# Mutating a minibinder against RlpA

The target was the endolytic peptidoglycan transglycosylase RlpA from Sphingomonadaceae.

Target sequence: MPALHRFLPLLSLLAAGCASYQPVSDTPVRIGRPYTARGVAYVPAEQPGYDEVGYASWYGHESGNRTARGEKFRPDGISAAHPTLPLPSYVEVSELTSGRTILVRVNDRGPFAPGRIIDLSRGAAKLLGIDRQGHAAVQVRLADPDEKDRKRLRKGKAAKQRPPLAGEALAAQRRRLSLPRE

Starting minibinder sequence: MTLDEAQAHLESREYDVDRYPRTLIAYLKSNPSRIVVAQQVDPDDETALSFQLNGRPITEAEVRAL

Predicted complex (target, then binder):
């Protein structure tokens, strides 16, 4: 039984020999253990109904070359890091100036900075329209997308377009961060 | 050092490592409250790592000495 699990990575690697892509799986979901970073204790946990406002940043906005190990780090995929959500989790991220909303796959830990609640990949930042800003005010809500959207995101492709926040819905989230009406 | 190299080193020093695409979090087996966090901070440079021990920044040399 244990030896079968060790052969799956080898088979995936052999399949990737004809292409540079390796399949990504949503299972098993990892919660992770408590940890400390930059003087803050983080306790990963199931967080049903997760809905927070704060700041997003993104990484790799200066360049485009990439390769990572483990689950493949794809700067141009539609992914994100979160300090405590289960991995993977799926979240809707709404940018609080424009109301633009995207679905992203959370597959990493961080950020570890005050007031920052999510780090976006370069691809996610571009899709959200903030790739020139470096950071932005956002709402992040836990989502449970269908298998079609999950599959697109696992392949680094955008999920089905999300309705933007607008009007009072947008204003309400801006008030949670005490943002100006303008 | 890369995250793969950091993982191998920390495992050889009796840490349990939780590994993610650009982050690792390592717990000393004999004292799991002793926690190293390493993160790749430049997605285009596998050797651009930040390190922390229990929330305090540490250098690569300090990691190698663990």
């Amino acid at each position: 039984m244990p030896a079968l699990h060790r052969f799956l990575p080898l088979l995936s690697l052999l399949a990737a020999g004809c292409a540079s892509y390796q399949p990504v799986s949503d299972t098993p979901v990892r919660i992770g253990r408590p940890y400390t970073a930059r003087g803050v204790a983080y306790v990963p946990a199931e967080q049903p109904g997760y809905d927070e406002v704060g700041y997003a940043s993104w990484y790799g906005h200066e360049s485009g070359n990439r390769t990572a190990r483990g689950e493949k780090f794809r700067p141009d995929g539609i992914s994100a890091a979160h300090p405590t959500l289960p991995l993977p989790s799926y979240v809707e991220v709404s940018e609080l100036t424009s109301g633009r909303t995207i679905l992203v796959r959370v597959n990493d830990r961080g950020p570890f900075a005050p007031g920052r609640i999510i780090d976006l990949s370069r691809g996610a930042a571009k899709l959200l329209g903030i790739d020139r800003q470096g950071h932005a005010a956002v709402q992040v809500r836990l989502a449970d997308p269908d298998e079609k959207d999950r599959k697109r995101l696992r392949k680094g492709k955008a999920a089905k377009q999300r309705p933007p926040l607008a009007g009072e819905a947008l204003a309400a989230q801006r008030r949670r961060l005490s943002l100006p009406r303008e | 050092m890369t995250l793969d190299e950091a993982q191998a080193h920390l495992e050889s020093r009796e840490y349990d490592v939780d590994r993610y695409p650009r982050t690792l979090i390592a717990y000393l087996k004999s004292n799991p409250s002793r926690i190293v966090v390493a993160q790749q901070v430049d997605p285009d440079d596998e050797t651009a790592l930040s390190f922390q021990l229990n929330g305090r920044p540490i250098t690569e040399a300090e990691v190698r000495a663990l």

All structures and binding effects described here were computed, and only experiments could confirm them.

1. The first variant introduced R19Q and Y27R into the starting design, the initial baseline, and was predicted to weaken binding. Binder Tyr27, in strand 2, had rested against target Arg33 and Tyr35 and hydrogen-bonded to the backbone of Arg33 and Pro34, whereas binder Arg19 had only grazed the target. The variant could not be placed reliably. Trading an aromatic ring for a positive charge beside target Arg33 may have hurt, although neither mutation was tested alone.

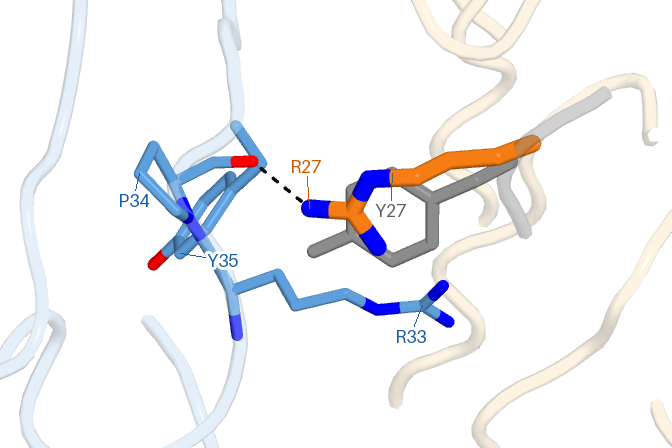
Y27R is shown with the old side chain in gray, the new one in orange, and target Arg33, Pro34 and Tyr35 in blue. Each close-up shows one of several predicted models, with close polar atoms joined by dashes; the text counts only contacts that most of the models share.

2. L24F, in strand 2, was predicted to weaken binding greatly. Binder Leu24 had made no consistent contact with the target, and no dependable model of the new complex emerged, so contacts did not explain the result. The larger ring may have disturbed the binder's own packing.

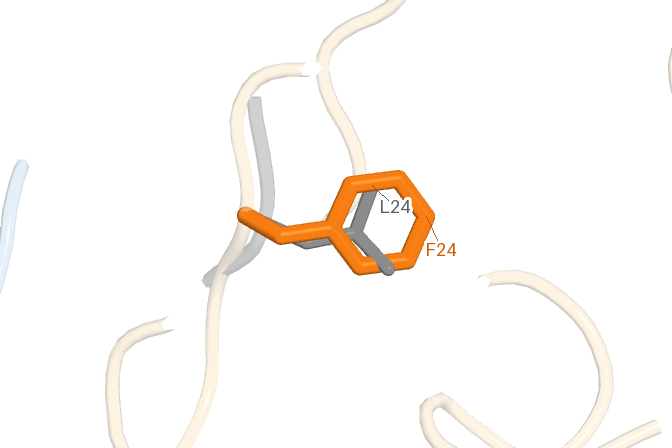
L24F is shown with the variant overlaid on the baseline pose and no target residue near enough to draw.

3. With R22I, binding was predicted to weaken. From the loop between strands 1 and 2, binder Arg22 had lain against target Tyr59 and Phe73, formed a salt bridge with Asp119 and hydrogen-bonded through its backbone to Asp108. The variant's position was uncertain, but a short, branched isoleucine probably could not replace arginine's long reach and polar tip.

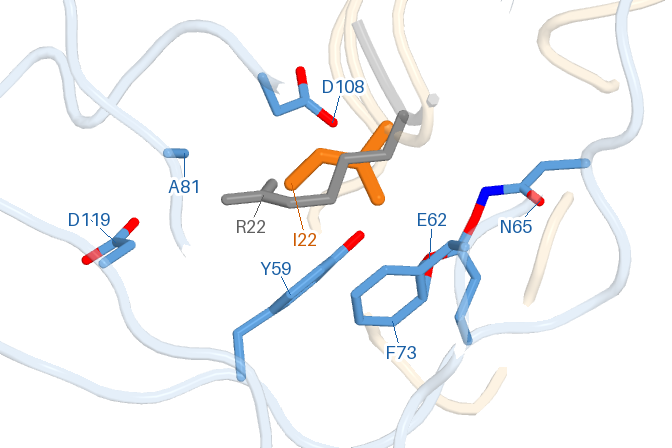
R22I is shown among target residues including Tyr59, Phe73, Asp108 and Asp119.

4. The pair P21L and Y27V was predicted to weaken binding. Binder Pro21 had nestled against target Glu71, Phe73, Asn107 and Asp108. Leucine would relax the backbone constraint that proline imposed on this loop, while valine lacked the ring and hydroxyl that binder Tyr27 had presented near target Arg33. Either loss could have mattered, and there was no trustworthy pose to distinguish them.

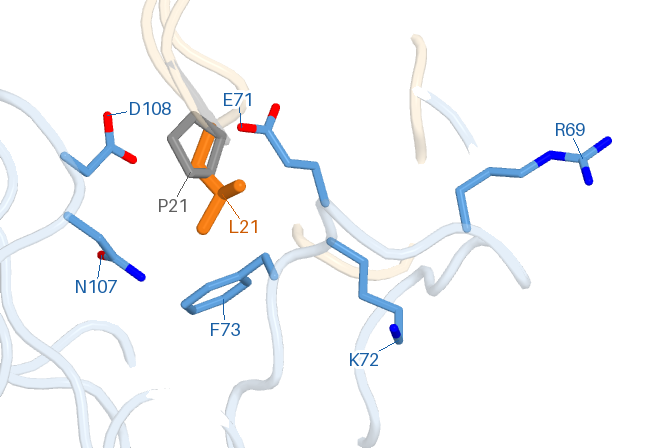
P21L is shown with nearby target residues, including Glu71, Phe73, Asn107 and Asp108.

5. Two neighboring mutations in strand 3, Q39I and Q40V, were predicted to weaken binding sharply. Binder Gln39 had hydrogen-bonded to the backbone of target Arg109 and leaned on Phe112, while binder Gln40 had only brushed target Phe73. The new contacts could not be established. Because isoleucine has no side-chain amide, loss of the hydrogen bond was a plausible cause, though Val40 may also have contributed.

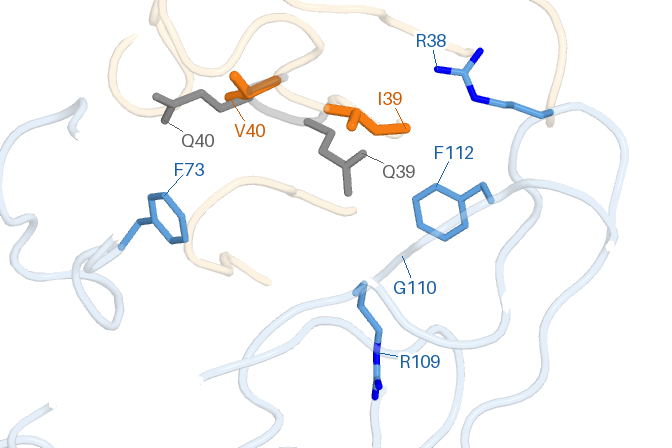
Q39I and Q40V are shown with target Arg38, Phe73, Arg109, Gly110 and Phe112.

6. R22F was predicted to weaken binding by a large margin. A phenylalanine might seem a natural partner for target Tyr59 and Phe73, yet the variant had no well-defined placement. Together with R22I, this suggested that hydrophobic surface alone was insufficient at binder position 22, and that arginine's charge or flexibility mattered.

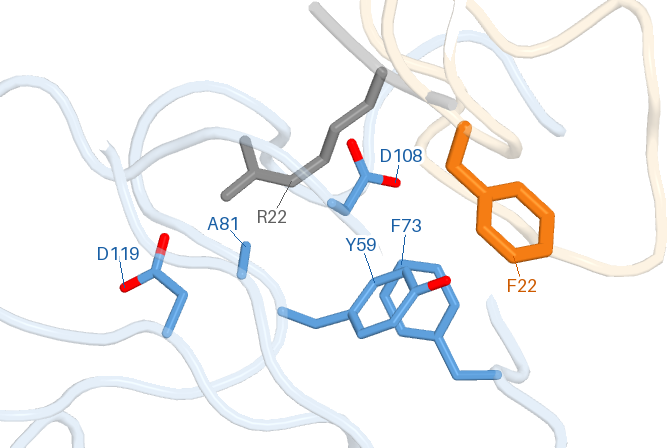
R22F is shown with target Tyr59, Phe73, Ala81, Asp108 and Asp119.

7. Combining Y20Q with I25V was predicted to weaken binding substantially. Binder Tyr20, in the loop, had covered target Leu87, Asp108 and Arg109, and binder Ile25, in strand 2, had met target Tyr35 and Arg109. Both mutations reduced the nonpolar surface available around target Arg109. Poorer packing was a reasonable inference, but the modelled complex was too uncertain to show it.

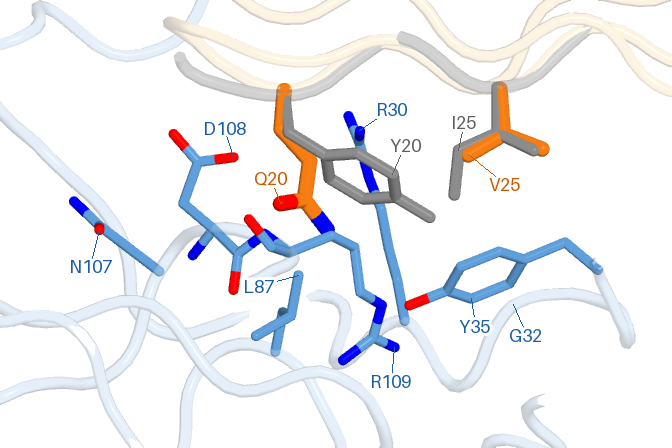
Y20Q and I25V are overlaid on the baseline pose beside target residues including Tyr35, Leu87, Asp108 and Arg109.

8. The single mutation I25L was predicted to weaken binding. Leucine matches isoleucine in size but branches farther from the backbone and is less inclined to form strands. Although no reliable pose was obtained, the result suggested that shape mattered where the binder met target Tyr35 and Arg109.

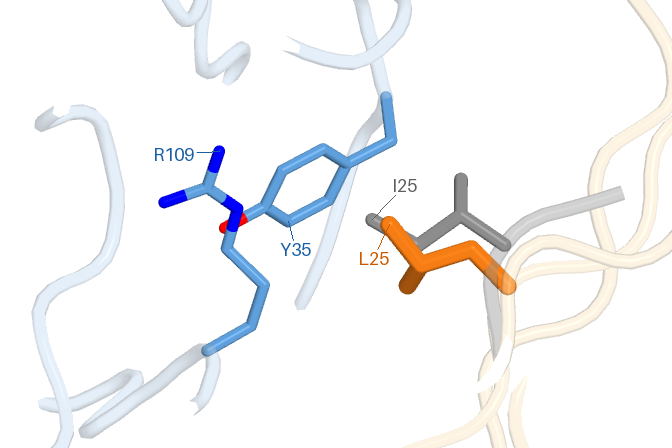
I25L is shown with target Tyr35 and Arg109.

9. A variant carrying D16S, Y27T and V37F was predicted to weaken binding severely. Binder Asp16 had formed a salt bridge with target Arg33, which binder Tyr27 also contacted, and binder Val37 had touched target Phe112. The variant's arrangement on the target remained unresolved. Lost charge and aromatic packing around Arg33, or crowding at Phe112, could each have contributed. The starting design was still the baseline.

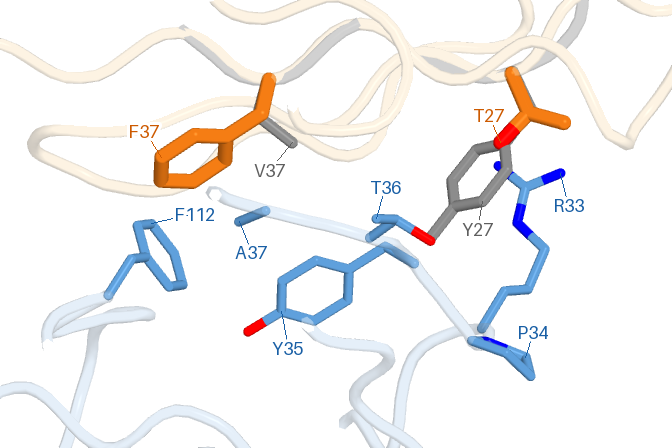
V37F and Y27T are overlaid on the baseline pose near target residues including Arg33, Tyr35 and Phe112.

10. Together, Q40R and D42V in strand 3 were predicted to strengthen binding. Binder Asp42 had lacked a consistent target contact, whereas Val42 made a backbone hydrogen bond to target Tyr59. Binder position 40 stayed peripheral, exchanging a glancing contact with target Phe73 for one with Tyr59. Valine's preference for strands may have helped position the backbone, but its effect was not separated from that of Arg40. Both mutations entered the baseline.

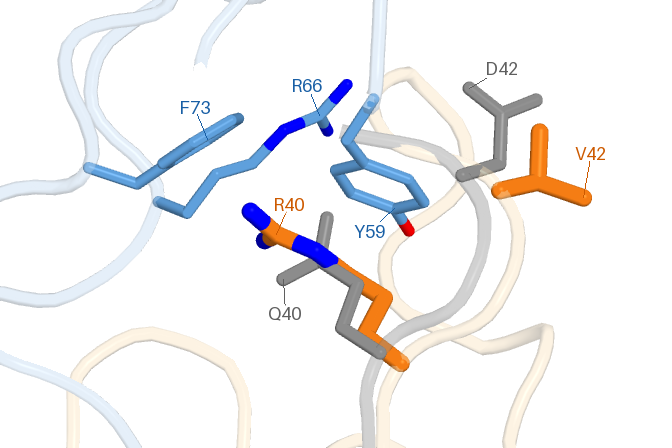
Q40R and D42V are shown with target Tyr59, Arg66 and Phe73.

11. Adding V41T, P57E and V63A was predicted to strengthen binding. In a binder loop, Glu57 formed a salt bridge with target Arg38, where proline had made no lasting contact. Binder Thr41, like the valine before it, only skimmed target Tyr59, and binder position 63 in helix 2 remained without a regular partner. Elsewhere, binder Gly55 regained a backbone hydrogen bond with target Arg38, and binder Pro43 lost contact with target His61. The interactions with Arg38 offered the likeliest explanation, though none was isolated. All three mutations were carried forward.

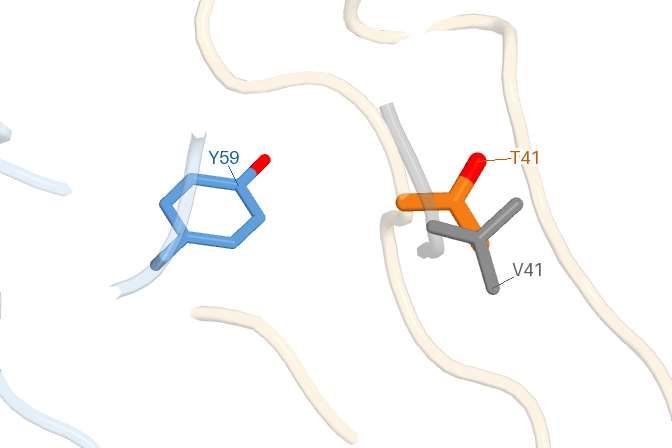
V41T is shown beside target Tyr59.

12. With P43M and S50D, binding was predicted to strengthen. Binder Ser50, in strand 4, had scarcely reached target Arg38, but Asp50 formed a salt bridge with it. Binder Met43 kept proline's contact with target Tyr59 and exchanged Gly60 for Phe73, which binder Pro21 ceased to touch. An acid beside arginine and a flexible nonpolar chain beside aromatic rings both made chemical sense, so either could have helped. This variant became the baseline.

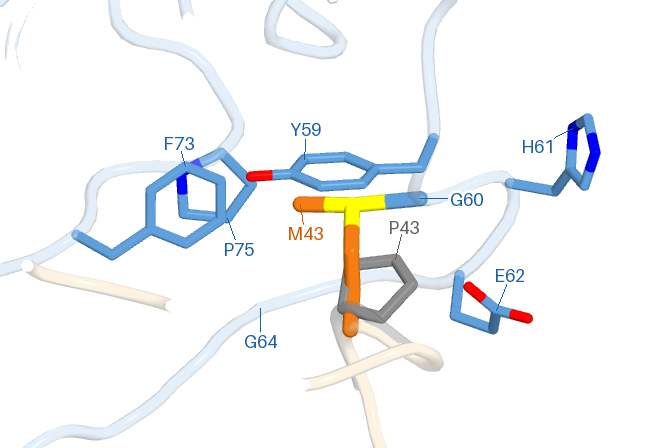
P43M is shown among target residues including Tyr59, Gly60, His61 and Phe73.

13. The combination of R22Q, D44S and Q52R was predicted to weaken binding greatly. Binder Gln52, in strand 4, had fitted against target Ala37 and Arg38 and hydrogen-bonded to the latter's backbone. Arg52 still touched target Arg38 but lost that bond and brought like charges together. Binder Gln22 retained the contacts with target Phe73 and Asp108 but not Tyr59, and binder Ser44 made only a marginal contact with target Ser63. The backbone bond between binder Gly55 and target Gly39 also disappeared. Repulsion and lost contacts may have acted together, and the mutations were discarded.

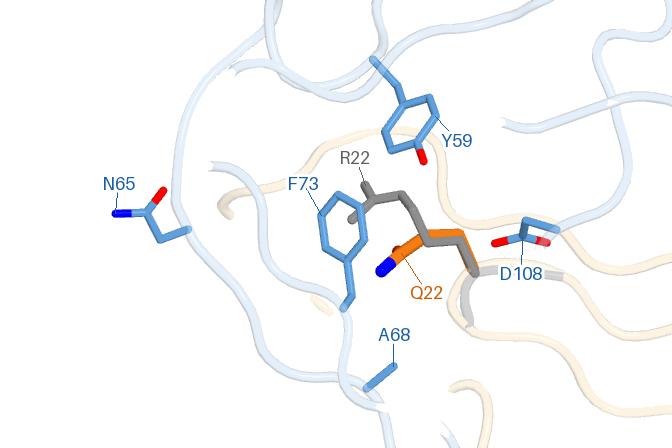
R22Q is shown with target Tyr59, Asn65, Ala68, Phe73 and Asp108.

14. T23Y and Y27E, both in strand 2, were predicted to weaken binding markedly. Binder Thr23 had sat against target Arg109, hydrogen-bonding to its backbone and to Asp108. No credible pose was found for the variant. Tyrosine may have been too bulky for this close polar contact, while glutamate removed the ring at binder position 27. Any attraction between Glu27 and target Arg33 was evidently insufficient to compensate.

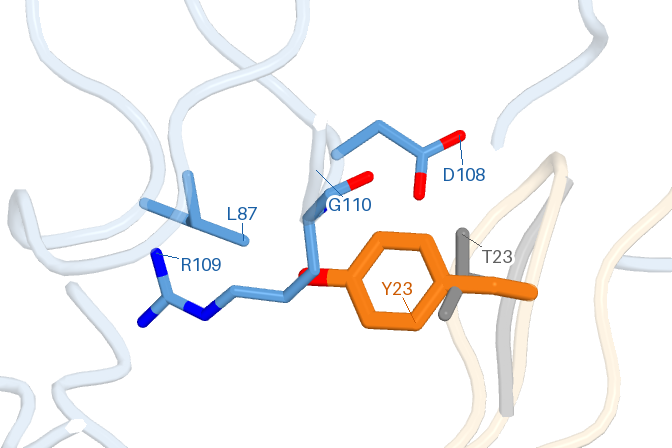
T23Y is overlaid on the baseline pose with target Leu87, Asp108, Arg109 and Gly110.

15. The loop mutation D45G was predicted to strengthen binding. Neither aspartate nor glycine contacted the target consistently, but the binder shifted position. Binder Pro21 gained packing against target Glu71 and Phe73, and binder Arg40 against target Glu62, while binder Met43 lost its contact with target Tyr59. The benefit therefore appeared indirect: glycine's backbone freedom, or removal of a negative charge, may have let the binder settle differently. The mutation was kept.

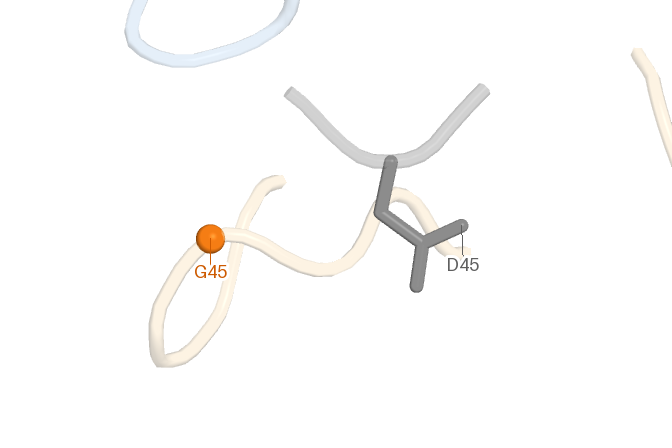
D45G is shown with the previous binder overlaid on the new pose and no target residue near enough to draw.

16. I35A, in strand 3, was predicted to leave binding essentially unchanged. Binder Ile35 had touched target Tyr35, and alanine gave up that contact, while binder Val37 gained packing against target Phe112. The two changes may have balanced, or the isoleucine may have contributed little. The baseline retained Ile35.

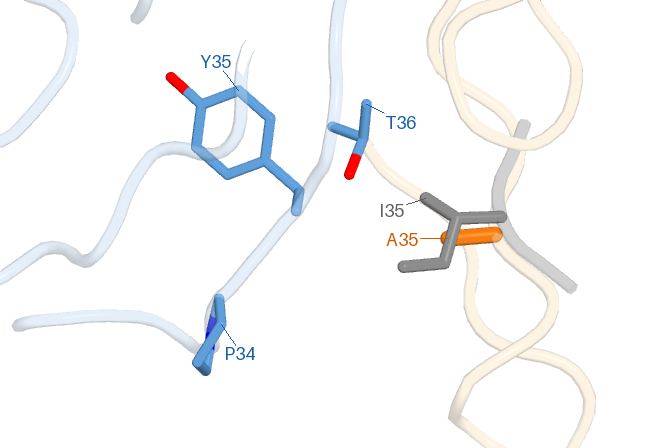
I35A is shown with target Pro34, Tyr35 and Thr36.

17. Introducing R22S, Y27T and Q39Y was predicted to weaken binding sharply. Binder Ser22 kept the backbone bond to target Asp108 and added a side-chain bond, but lost arginine's packing with target Tyr59 and Phe73 and its salt bridge, by then with Glu62. Binder Thr27 touched target Arg33 without tyrosine's hydrogen bonds. Binder Tyr39 bonded to target Arg38 and met Phe112, but gave up the bond to the Arg109 backbone. Binder Thr23 also gained contact with target Phe112 while losing its bond to Asp108. The new interactions apparently could not replace the old ones, and the baseline stood.

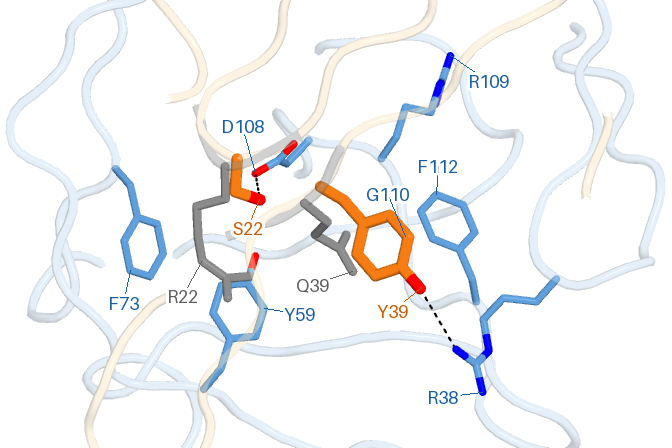
R22S and Q39Y are shown among target residues including Arg38, Tyr59, Phe73, Asp108, Arg109 and Phe112.

The best design was variant 15, which carried Q40R, V41T, D42V, P43M, D45G, S50D, P57E and V63A. Together these mutations were predicted to strengthen binding greatly over the starting design, and the interface was modelled with confidence.

Final minibinder sequence: MTLDEAQAHLESREYDVDRYPRTLIAYLKSNPSRIVVAQRTVMDGETALDFQLNGREITEAEARAL

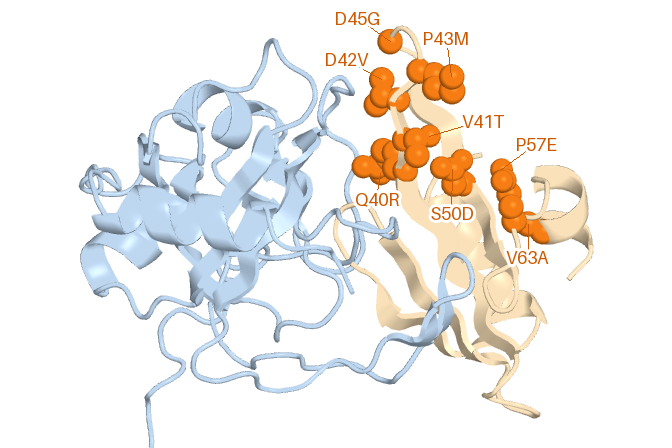
The final complex is shown with the target in pale blue, the binder in pale orange, and side chains that differ from the start as orange spheres.

The predictions favored preserving the binder's central loop and the contacts of strand 2. That meant aromatic Tyr20 against target Leu87 and Arg109, rigid Pro21 against Glu71 and Phe73, and long, positive Arg22 reaching past Tyr59 and Phe73 to an acidic partner. Along the binder's strands, they favored small, polar Thr23 at target Asp108, branched Ile25 at target Tyr35 and Arg109, and side chains able to hydrogen-bond to the target backbone at Tyr27, Gln39 and Gln52. Of these positions, only 22 and 25 were tested singly, so the other preferences were less certain.

The predicted gains came from around this core. Favored designs kept binder Asp16 and Asp18 near target Arg33 and added acids near target Arg38, where the Asp50 salt bridge persisted in the final model but that of Glu57 did not. They also placed binder Arg40 and Val42 against the target loop containing His61 and Glu62, with glycine at binder position 45, while position 35 tolerated a smaller side chain. The predictions argued against hydrophobic replacements for binder Arg22, phenylalanine at 24 and leucine at 25. On the weaker evidence of combined mutations, they also argued against bulk at 23, loss of the tyrosine at 27, and a positive charge facing target Arg38.